How a nanobody meets a DUF721 domain

The site in question poses a mixed chemical problem. Its surface is mostly helical, and it sets oily side chains (methionine, leucine, isoleucine) among acids and lysines. Oily patches reward close, water-excluding contact, while charged groups lose their water shell on binding and need a partner in return. A binder has to serve both needs at once, using loops that must also hold a workable shape.

The target is a DUF721 domain-containing protein from a Saprospirales bacterium, and the sequence shown may be only one domain of it. The binder is a nanobody, a single antibody domain that reaches its target mainly through three loops, CDR1, CDR2 and CDR3. Structures and binding effects alike are inferred by computation here, not observed in experiments. Residues are numbered in sequence along each chain, not by an antibody scheme.

Target sequence: MFHKKYNDRKISEVLDEFIQKNKRIQIHHELKLIQDAWKSEMGDMINGYTSKFFIKHGKLEITLTSAPLRAELSMSKPKVIKLLNEKIGYHIIKEIVLR
Starting nanobody, the first template: QVQLQESGGGLVQAGGSLRLSCAASGSIFRFYTFGWYRQAPGKEREFVAGITSDGSTDYADSVKGRFTISRDNAKNTVYLQMNSLKPEDTAVYYCAVAVGLPGGYRLSGEGYYDYWGQGTQVTVSS

Predicted starting complex, target first:
């Protein structure tokens, strides 16, 4: 007798899968907003030295391929946070880590 | 740390020209956005011109067509060419710098600049 496993799944398992998919969609949407704001506010040259964005719980991690640029921006984190959130229109970013 | 040194100010007759220079220290000059501001006695500091790291420019309405901002990344220097000078242009002119200020109104946003020079006096006689 084939296959009650798929049809006997608990509703809680289906709801959990749905919630996780929506969380991933939300994160991708937030990253798109952040990437667009970064290009707009920092310009094409600085954006060209930016290789990666990651965000979790309002902590934005940005990977920069220039150590001198990273050092300079590290001294201006509050300004960068303000510029990005204002451009996005939401207070998504609470802190920035530059790698 | 960025140090800025303005030069090129002085006394000039109305209708004349001056070129201001702003020499900037630092290894990442090409990432900097620069602004020129001016302050006449008893007045608030006002935006004159700005240039982004990508070379986009913006100007106060009072100087459009007369002033030109430019940059030379090889010399770590920003210039303000001031033509057709008027007595109303008399002020101390300041150079200011920030990283990543590409927008027009943000170029005029005084609070977005991180470092400021000491200023150079421009006096335009009638």
């Amino acid at each position: 007798m084939f296959h009650k496993k798929y049809n006997d799944r608990k509703i809680s398992e289906v709801l959990d899968e749905f919630i996780q998919k929506n969380k991933r969609i939300q994160i991708h949407h937030e990253l798109k907003l952040i990437q667009d704001a970064w290009k707009s506010e920092m310009g094409d040259m600085i954006n060209g030295y930016t290789s990666k964005f990651f965000i979790k719980h309002g902590k934005l991690e940005i990977t920069l391929t220039s150590a001198p640029l990273r050092a300079e921006l590290s001294m201006s984190k509050p300004k960068v946070i303000k510029l990005l959130n204002e451009k996005i229109g939401y207070h998504i970013i609470k802190e920035i880590v530059l790698r | 740390q960025v140090q800025l040194q303005e030069s090129g100010g002085g006394l000039v007759q109305a209708g004349g020209s001056l070129r201001l220079s702003c020499a900037a220290s630092g290894s990442i000059f090409r990432f900097y956005t620069f602004g020129w501001y001016r302050q006449a006695p008893g007045k608030e500091r006002e935006f004159v011109a700005g240039i982004t790291s990508d070379g986009s420019t913006d100007y106060a309405d009072s100087v459009k067509g007369r002033f030109t901002i430019s940059r030379d990344n090889a010399k770590n220097t920003v210039y303000l060419q001031m033509n057709s000078l008027k007595p109303e242009d008399t002020a101390v002119y300041y150079c200011a710098v920030a990283v990543g200020l590409p927008g027009g109104y943000r170029l005029s946003g005084e609070g977005y600049y991180d470092y400021w020079g000491q200023g150079t006096q421009v006096t335009v006689s009638s």

In the model of this template, CDR1 lies over an oily patch: Phe31 covers the target's Met45, Ile46, Tyr49 and Leu69, while Ile28 and Tyr32 sit by Pro68 and Glu72. CDR3 supplies most of the rest. Its Val99 rests on Leu73, its Arg106 forms salt bridges with Glu41 and Glu86, and its Asp114 forms one with Lys79. In CDR2, Asp54 sits close to the target's Asp44, a pairing of like charges.

Q: What does the mutant with Phe31 to Gly in CDR1 and Gly100 to Met in CDR3 do?

A: The predicted effect is strongly negative, and the template stays as it is. Phe31 covers Met45, Ile46, Tyr49 and Leu69, whereas Gly100 only grazes Glu41, Met42, Ile46 and Leu83. The model finds no reliable placement for the mutant, so there are no new contacts to read. Glycine has no side chain to cover an oily patch, which probably contributes, though the two mutations are not separated.

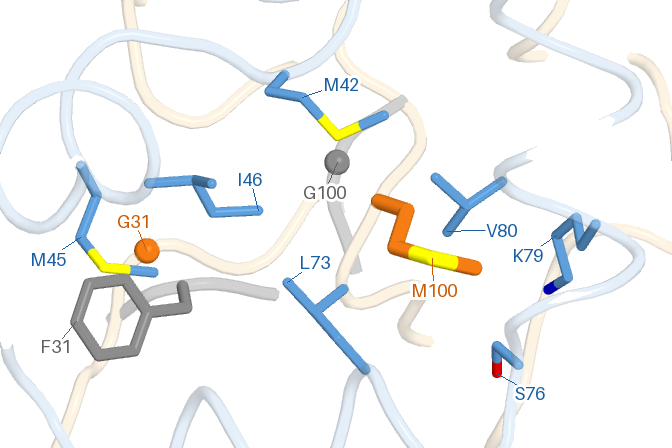
Close-up of Phe31 to Gly and Gly100 to Met, with the old side chains in gray, the new ones in orange and target residues including Met42, Met45, Ile46 and Leu73 in blue. The close-ups each come from a single predicted structure, whose polar contacts are dashed; only those that persist from model to model count as bonds in the text.

Q: What if Arg30 in CDR1 becomes Ser and Gly100 in CDR3 becomes Thr?

A: The modelled interface deteriorates sharply, and the template is kept. Arg30 begins against Met45 with a hydrogen bond to Tyr49, and Gly100 has only light contact with the target. The mutant has no dependable modelled pose. Serine is much shorter than arginine and uncharged, so it may fail to replace that reach, but the share owed to Thr100 is unknown.

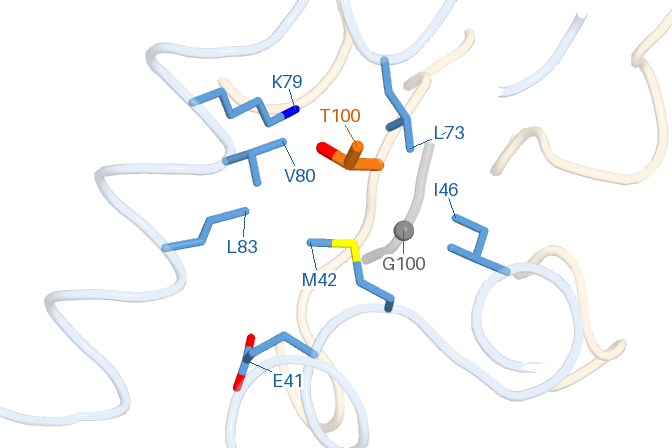
Close-up of Gly100 to Thr, with the target's Glu41, Met42, Ile46, Leu73 and Leu83 among the residues drawn.

Q: How does the template respond to Thr33 to Ser in CDR1 together with Pro102 to Gly in CDR3?

A: The predicted effect is strongly positive, and both mutations are carried forward in a new template. Residue 33 has no steady target contact before or after. Pro102 lies against Glu41, Met42 and Gly43; Gly102 gives up that packing and forms a backbone-to-backbone hydrogen bond with Glu41. Nearby, Leu101 gains the same kind of bond with Glu41, and Gly103 gains one with Ser40. Tyr32 also gains a hydrogen bond to Glu72, while Arg30 loses its packing on Met45. Proline restricts the backbone and glycine does not, so a freer loop is a plausible reason, although the pair is tested only together.

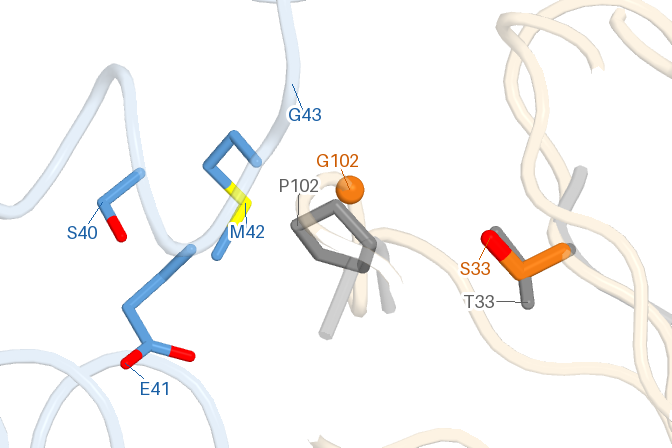
Close-up of Pro102 to Gly and Thr33 to Ser, with the target's Ser40, Glu41, Met42 and Gly43.

Q: Near the start of CDR3, what follows from Ala98 to Tyr and Val99 to Met?

A: The modelled interface becomes far worse, so the template does not change. Ala98 makes only slight contact with Lys79. Val99 rests on Glu72 and Leu73, and its backbone hydrogen-bonds to Lys79. For the mutant, the model gives no trustworthy arrangement. Both new side chains are larger than the old ones, and crowding is one possible cause.

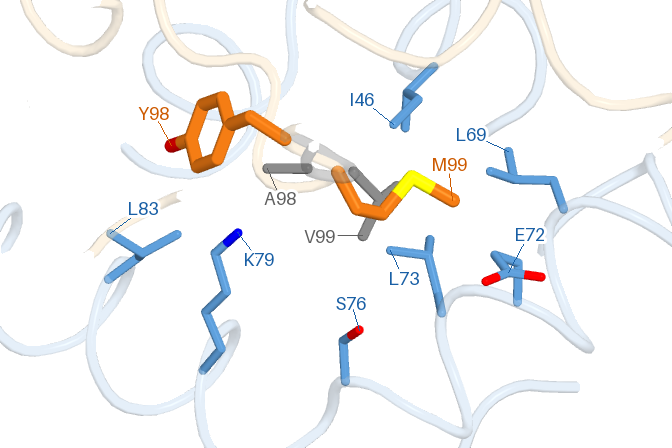
Close-up of Val99 to Met and Ala98 to Tyr, with the target's Ile46, Leu69, Glu72, Leu73 and Lys79 among the residues drawn.

Q: What is the outcome of trimming two charged side chains, Arg30 to Ala in CDR1 and Asp114 to Ala in CDR3?

A: It is strongly negative by prediction, and the template stands. Residue 30 touches Met45 only lightly in both versions. Asp114 forms a salt bridge with Lys79, while Ala114 merely rests against that lysine. Hydrogen bonds from Asp54 to the backbone of Asp44, from the backbone of Val99 to Lys79, and between Gly103 and Ser40 disappear too; Ile28 gains contact with Leu69. Alanine carries no charge to pair with the lysine, which likely accounts for part of the loss.

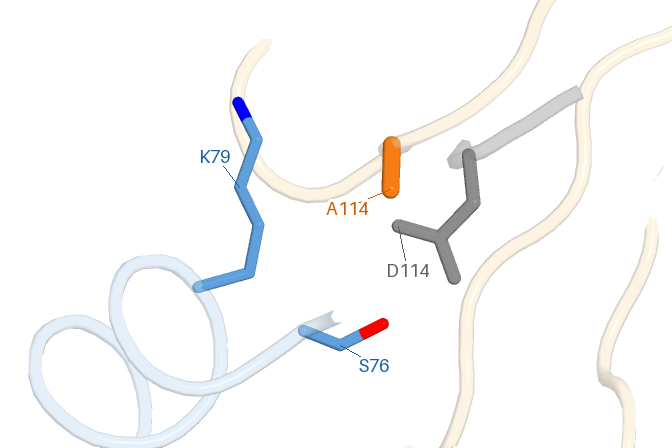
Close-up of Asp114 to Ala, with the target's Ser76 and Lys79.

Q: And the mutant carrying Tyr32 to Phe in CDR1, with Gly100 to Ser and Gly102 to Leu in CDR3?

A: The predicted effect is again strongly negative; none of the three mutations is kept. In the template, Tyr32 both packs against Glu72 and hydrogen-bonds to it, Gly102 holds its backbone bond with Glu41, and Gly100 has marginal contact. The mutant's pose is too uncertain to compare. Phenylalanine lacks the hydroxyl of tyrosine and so cannot make that side-chain hydrogen bond, but two glycines change as well, and the blame cannot be divided.

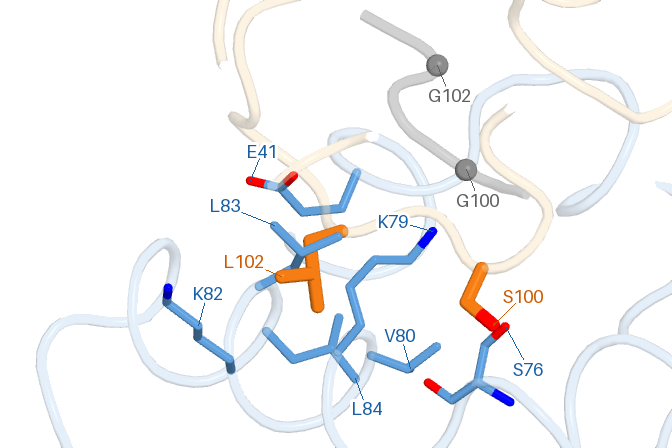
Close-up of Gly102 to Leu and Gly100 to Ser, laid onto the earlier design's pose, with target residues including Glu41, Lys79, Lys82 and Leu83.

Q: What changes with Arg30 to Tyr in CDR1, plus Tyr105 to Leu and Tyr112 to Gln in CDR3?

A: The modelled interface deteriorates badly, and the template is retained. Tyr30 does gain packing on Met45. Tyr105, however, hydrogen-bonds to Ser40 and Glu41, and Leu105 has no steady contact. Gln112 keeps the backbone hydrogen bond to Lys79 but loses the packing of Tyr112 on Leu83, and Arg106 also comes away from Leu83. Asp114 gains packing on Lys79. A leucine side chain cannot hydrogen-bond, so the lost polar contacts at position 105 may matter more than the new one at Met45.

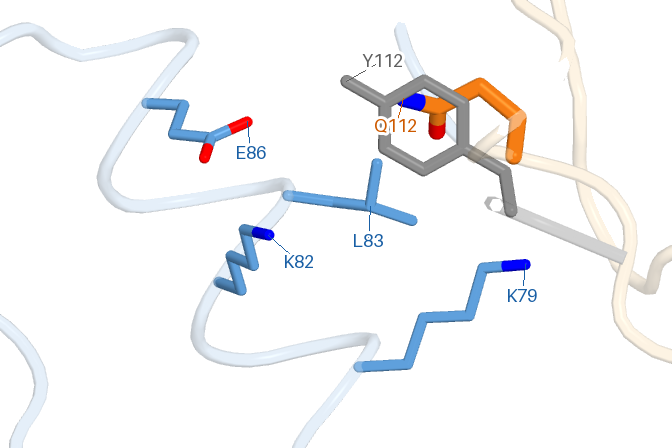
Close-up of Tyr112 to Gln, with the target's Lys79, Lys82, Leu83 and Glu86.

Q: What does the model say of Phe31 to Leu beside Tyr32 to Ala, both in CDR1?

A: It predicts a strongly negative effect, leaving the template in place. Phe31 covers Met45, Ile46, Tyr49 and Leu69, and Tyr32 packs against Glu72 while hydrogen-bonding to it. No reliable pose emerges for the mutant. Alanine is small and nonpolar and can take over little of tyrosine's role, which is a likely factor; whether Leu31 does harm by itself remains open.

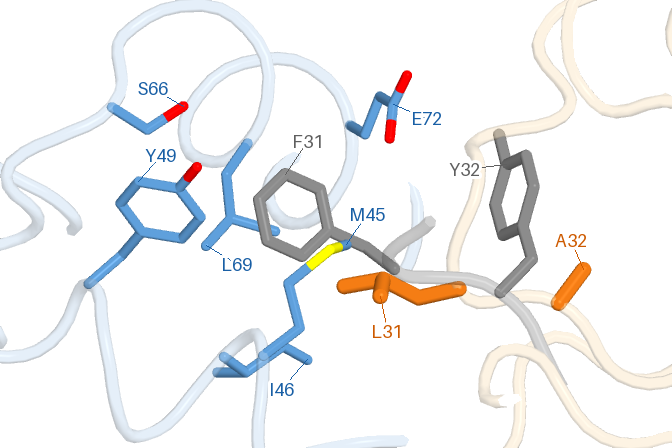
Close-up of Phe31 to Leu and Tyr32 to Ala, with the target's Met45, Ile46, Tyr49, Leu69 and Glu72 among the residues drawn.

Q: In CDR3, what is the result of Tyr105 to Pro with Tyr112 to Gln?

A: The interface is predicted to be much worse, and the template holds. Pro105 has no steady contact where Tyr105 hydrogen-bonds to Ser40 and Glu41. Gln112 retains the backbone bond to Lys79 without the packing on Leu83. The backbone bonds from Leu101 to Glu41 and from Gly103 to Ser40 vanish as well. Proline, rigid and without a polar side chain, plausibly disturbs this loop, though Gln112 may share the responsibility.

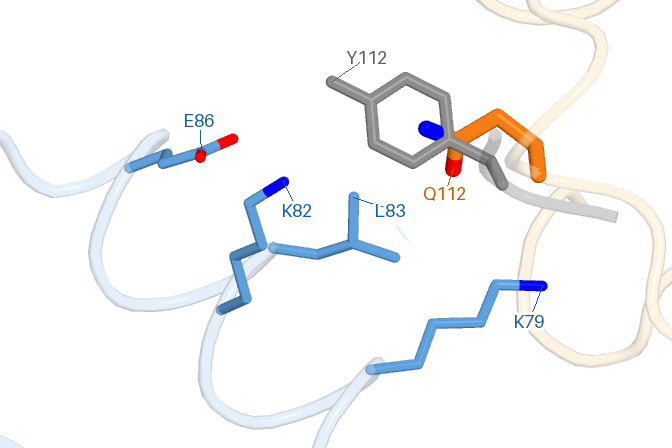
Close-up of Tyr112 to Gln in this second pairing, with the target's Lys79, Lys82, Leu83 and Glu86.

Q: What happens on combining Asp54 to Ser in CDR2 with Arg106 to Gly and Asp114 to His in CDR3?

A: The predicted effect is strongly negative, so the template remains. Asp54 hydrogen-bonds to the backbone of Asp44 and Met45 despite the nearby negative charge of Asp44. Arg106 pairs with Glu41 and Glu86 and rests on Leu83, and Asp114 pairs with Lys79. The model cannot place the mutant with confidence. Removing the charged partners of two acids and a lysine is a reasonable explanation, but the three mutations stay entangled.

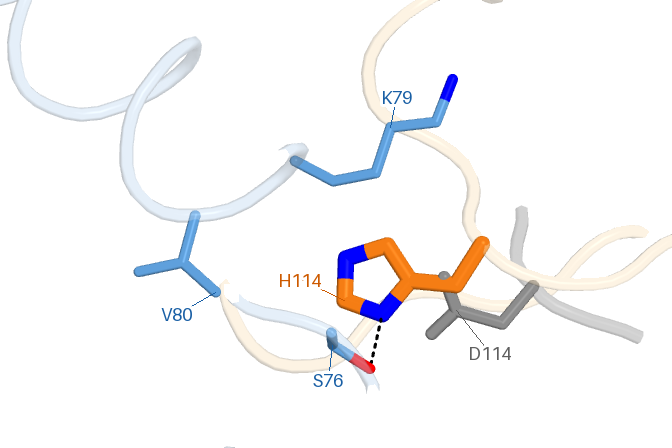
Close-up of Asp114 to His, with the target's Ser76, Lys79 and Val80.

Q: How does Ala98 to Tyr fare alongside Arg106 to His, both in CDR3?

A: Poorly: the modelled interface deteriorates sharply, and neither mutation is kept. Ala98 has only faint contact with Lys79, while Arg106 forms salt bridges with Glu41 and Glu86 and packs on Glu41 and Leu83. The mutant's arrangement is unresolved. Histidine is shorter than arginine and usually carries much less positive charge, so it may be a weak substitute between two acids; the bulk of Tyr98 is a second suspect.

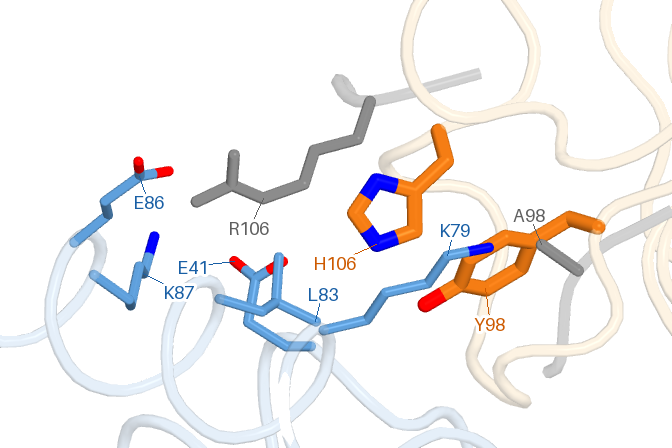
Close-up of Arg106 to His and Ala98 to Tyr, with the target's Glu41, Lys79, Leu83, Glu86 and Lys87.

Q: What if Ser53 in CDR2 becomes Val and Gly102 in CDR3 becomes Tyr?

A: The prediction is strongly negative, and the template carries on. Ser53 has slight contact with Met42 and Met45, and Val53 packs properly on Met45. Tyr102 covers Glu41, Met42 and Gly43 but loses the backbone bond that Gly102 makes with Glu41. Three other hydrogen bonds go too: Asp54 to the backbone of Asp44, the backbone of Val99 to Lys79, and Gly103 to Ser40. The added packing seems not to repay this lost hydrogen bonding.

Q: What comes of Ser27 to Leu and Phe31 to Tyr in CDR1 with Asp114 to Leu in CDR3?

A: The predicted effect is strongly negative, and the template is unchanged. Residue 27 moves from a light touch on Pro68 to one on Glu72. Tyr31 still covers Met45 and Leu69 and adds Glu72, but it leaves Ile46 and Tyr49. Leu114 packs on Ser76 and Lys79 without the salt bridge. Arg30 gains packing on Met45 and Leu101 on Leu83, while Gly111 gains a backbone bond to Lys79 as Val99 and Tyr112 lose theirs. Tyr115 also drops its hydrogen bond to Glu72. Leucine cannot answer the lysine's charge, a likely part of the deficit.

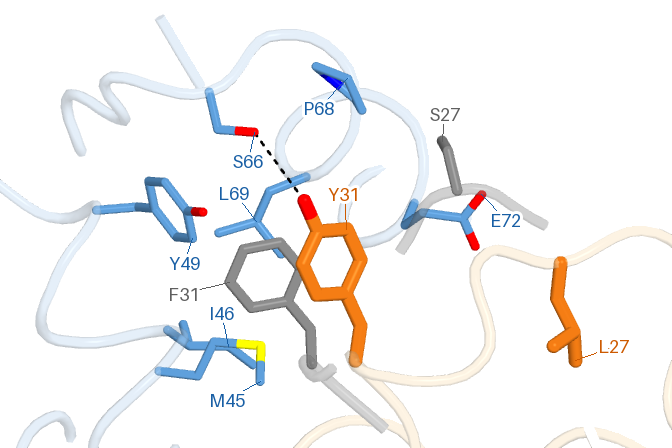
Close-up of Phe31 to Tyr and Ser27 to Leu, with the target's Met45, Ile46, Tyr49, Leu69 and Glu72 among the residues drawn.

Q: What is the effect of Ala98 to Pro, Arg106 to Asn and Tyr112 to Glu, all in CDR3?

A: The modelled interface becomes far worse, and the template stays. Arg106 loses its place between Glu41 and Glu86, Tyr112 its packing on Leu83, and no dependable pose shows what replaces them. Asparagine is neutral and cannot form the arginine's salt bridges, which probably hurts. The parts played by Pro98 and Glu112 cannot be told apart from it.

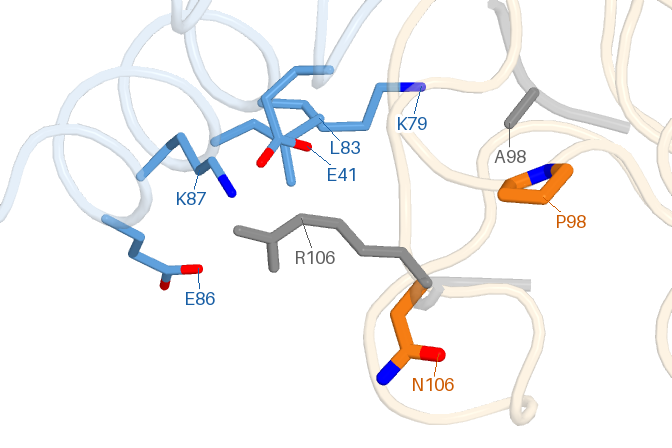
Close-up of Arg106 to Asn and Ala98 to Pro, laid onto the earlier design's pose, with the target's Glu41, Lys79, Leu83, Glu86 and Lys87.

Q: How does the model judge Asp54 to Ile in CDR2 with Tyr115 to Leu at the end of CDR3?

A: The predicted effect is negative, plainly though not drastically, so the template is kept. Ile54 leaves the like-charged Asp44 and packs on Met45, but gives up the hydrogen bonds to the backbone of Asp44 and Met45. Leu115 loses the hydrogen bond from Tyr115 to Glu72 and has no steady contact. Tyr112 gains one to Glu86, and Gly103 loses its bond with Ser40. Neither new side chain can hydrogen-bond, which may be why the oily gain falls short.

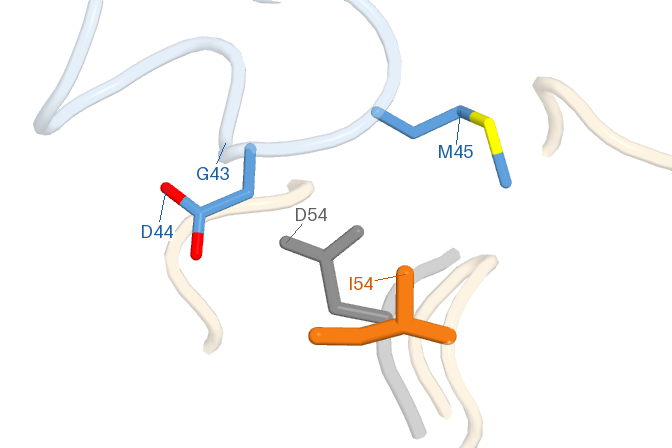
Close-up of Asp54 to Ile, with the target's Gly43, Asp44 and Met45.

Q: What do Phe31 to Leu in CDR1 and Asp54 to Glu in CDR2 do together?

A: They bring a strongly negative predicted effect, and the template is not replaced. Phe31 loses its modelled cover over Met45, Ile46, Tyr49 and Leu69, and Asp54 its hydrogen bonds near Asp44, with no reliable new pose to examine. Glutamate keeps the negative charge beside Asp44 and is longer, so it does nothing to relieve the repulsion. That is only a partial explanation, since Leu31 changes too.

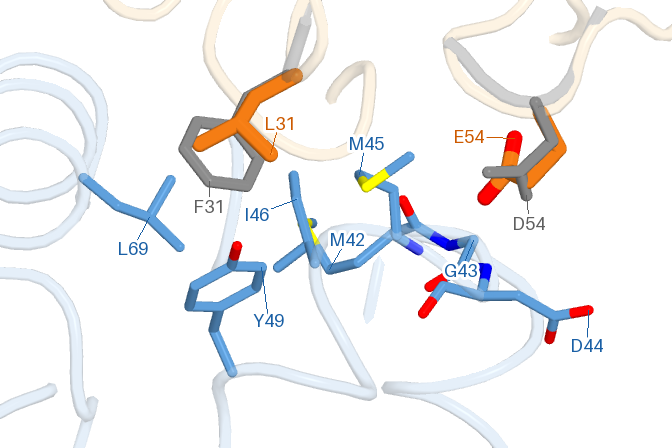
Close-up of Phe31 to Leu and Asp54 to Glu, laid onto the earlier design's pose, with the target's Asp44, Met45, Ile46, Tyr49 and Leu69 among the residues drawn.

Q: In CDR3, what follows from Gly102 to Asn and Arg106 to Leu?

A: The modelled interface deteriorates sharply, and the template persists. Asn102 looks good on its own contacts: it keeps the backbone bond with Glu41, adds a side-chain hydrogen bond to the backbone of Met42, and packs on Met42 and Gly43. Leu106, in contrast, has no steady contact, so the salt bridges with Glu41 and Glu86 are gone. Arg30 gains Met45, and Tyr112 exchanges its backbone bond to Lys79 for contacts with Lys82 and Glu86. Tyr105 loses its bond to Glu41. The two acids left without arginine are the likeliest cause.

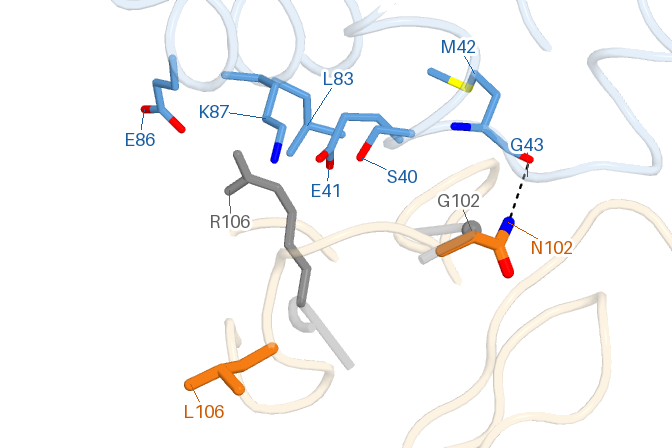
Close-up of Gly102 to Asn and Arg106 to Leu, with the target's Glu41, Met42, Gly43, Leu83 and Glu86 among the residues drawn.

Q: What does the pairing of Val99 to Ile with Gly102 to Leu give?

A: The predicted effect is negative, by a plain rather than a large margin, and the template remains. Ile99 still packs on Glu72 and Leu73 but loses the backbone bond to Lys79. Leu102 only skims Glu41, without the backbone bond of Gly102. Asp54 moves off Asp44, and Gly103 releases Ser40. New packing appears from Ile28 on Leu69, Arg30 on Met45 and Leu101 on Gly43. As with Tyr102, a bulky residue at 102 coincides with lost backbone bonding, which may explain the decline.

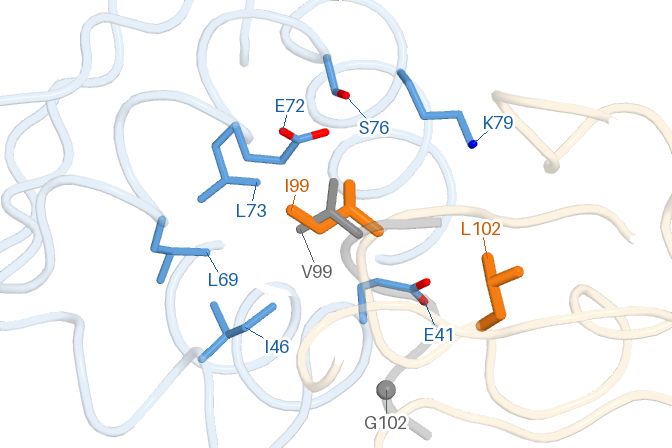
Close-up of Val99 to Ile and Gly102 to Leu, with the target's Glu41, Leu69, Glu72, Leu73 and Lys79 among the residues drawn.

Q: What is the result of Phe31 to Ile in CDR1, Asp54 to Asn in CDR2 and Val99 to Leu in CDR3?

A: The modelled interface improves, and all three mutations enter the template. Ile31 still covers Met45, Ile46 and Leu69, leaving only Tyr49. Asn54 keeps a hydrogen bond to the backbone of Asp44 and adds one to Asp44 itself. Leu99 shifts from Glu72 and Leu73 to Met42 and Leu73. Ile28 and Arg30 gain packing on Met45, whereas Tyr32 and Arg106 lose some packing and Tyr115 loses its bond to Glu72. Asparagine is neutral but still polar, so it plausibly eases the repulsion at Asp44 while keeping the hydrogen bonding. The contributions of Ile31 and Leu99 are not isolated.

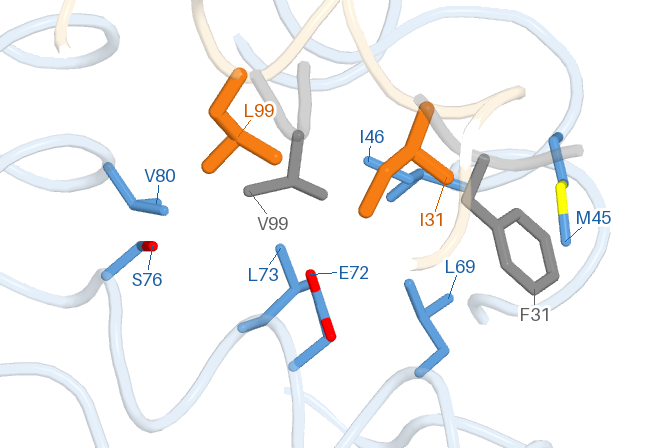
Close-up of Val99 to Leu and Phe31 to Ile, with the target's Met45, Ile46, Leu69, Glu72 and Leu73 among the residues drawn.

This last template is the overall best. It differs from the starting nanobody by Phe31 to Ile, Thr33 to Ser, Asp54 to Asn, Val99 to Leu and Pro102 to Gly. Its predicted binding is far better than the start's, and its modelled interface is held with moderate confidence.

Final nanobody: QVQLQESGGGLVQAGGSLRLSCAASGSIFRIYSFGWYRQAPGKEREFVAGITSNGSTDYADSVKGRFTISRDNAKNTVYLQMNSLKPEDTAVYYCAVALGLGGGYRLSGEGYYDYWGQGTQVTVSS

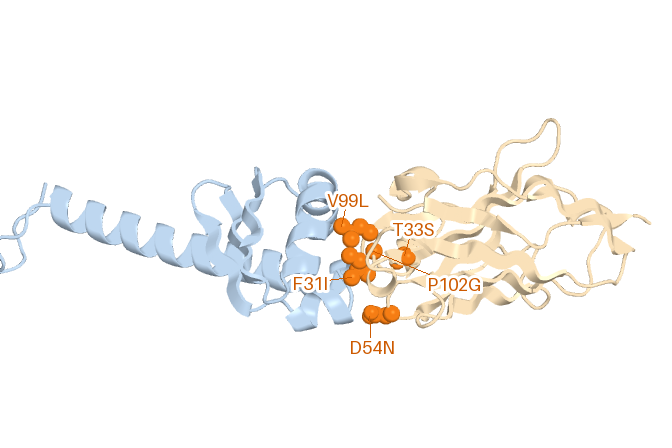
The whole final complex, with the target in pale blue, the binder in pale orange and the side chains that differ from the start shown as orange spheres.

Q: What does this target want from a binder?

A: The predictions favor charge pairing at two CDR3 positions. Arginine at 106 answers Glu41 and Glu86; mutants with Gly, His, Asn or Leu there are all far worse. Aspartate at 114 answers Lys79, and mutants with Ala, His or Leu do no better. Every one of these carries other mutations, so the pattern is suggestive rather than proven.

In CDR1, position 31 wants an oily side chain over Met45, Ile46 and Leu69. Isoleucine serves in the best design, while leucine appears only in failing combinations, and the contacts do not explain the difference. Tyrosine at 32 is worth keeping for its hydrogen bond to Glu72.

At 54, beside Asp44, the predictions favor a neutral side chain that can still hydrogen-bond, such as asparagine. Serine fails there, but alongside the loss of both Arg106 and Asp114. At 99, leucine fits the oily surface around Met42 and Leu73; methionine and isoleucine sit in weaker mutants.

Glycine at 102 favors backbone bonding along Glu41, and tyrosine at 105 adds side-chain hydrogen bonds nearby. It is prudent to avoid bulk at 98, 100 and 102, proline at 105, and any exchange of a charged partner for an oily one. Where mutations come together, testing them singly is the natural next step.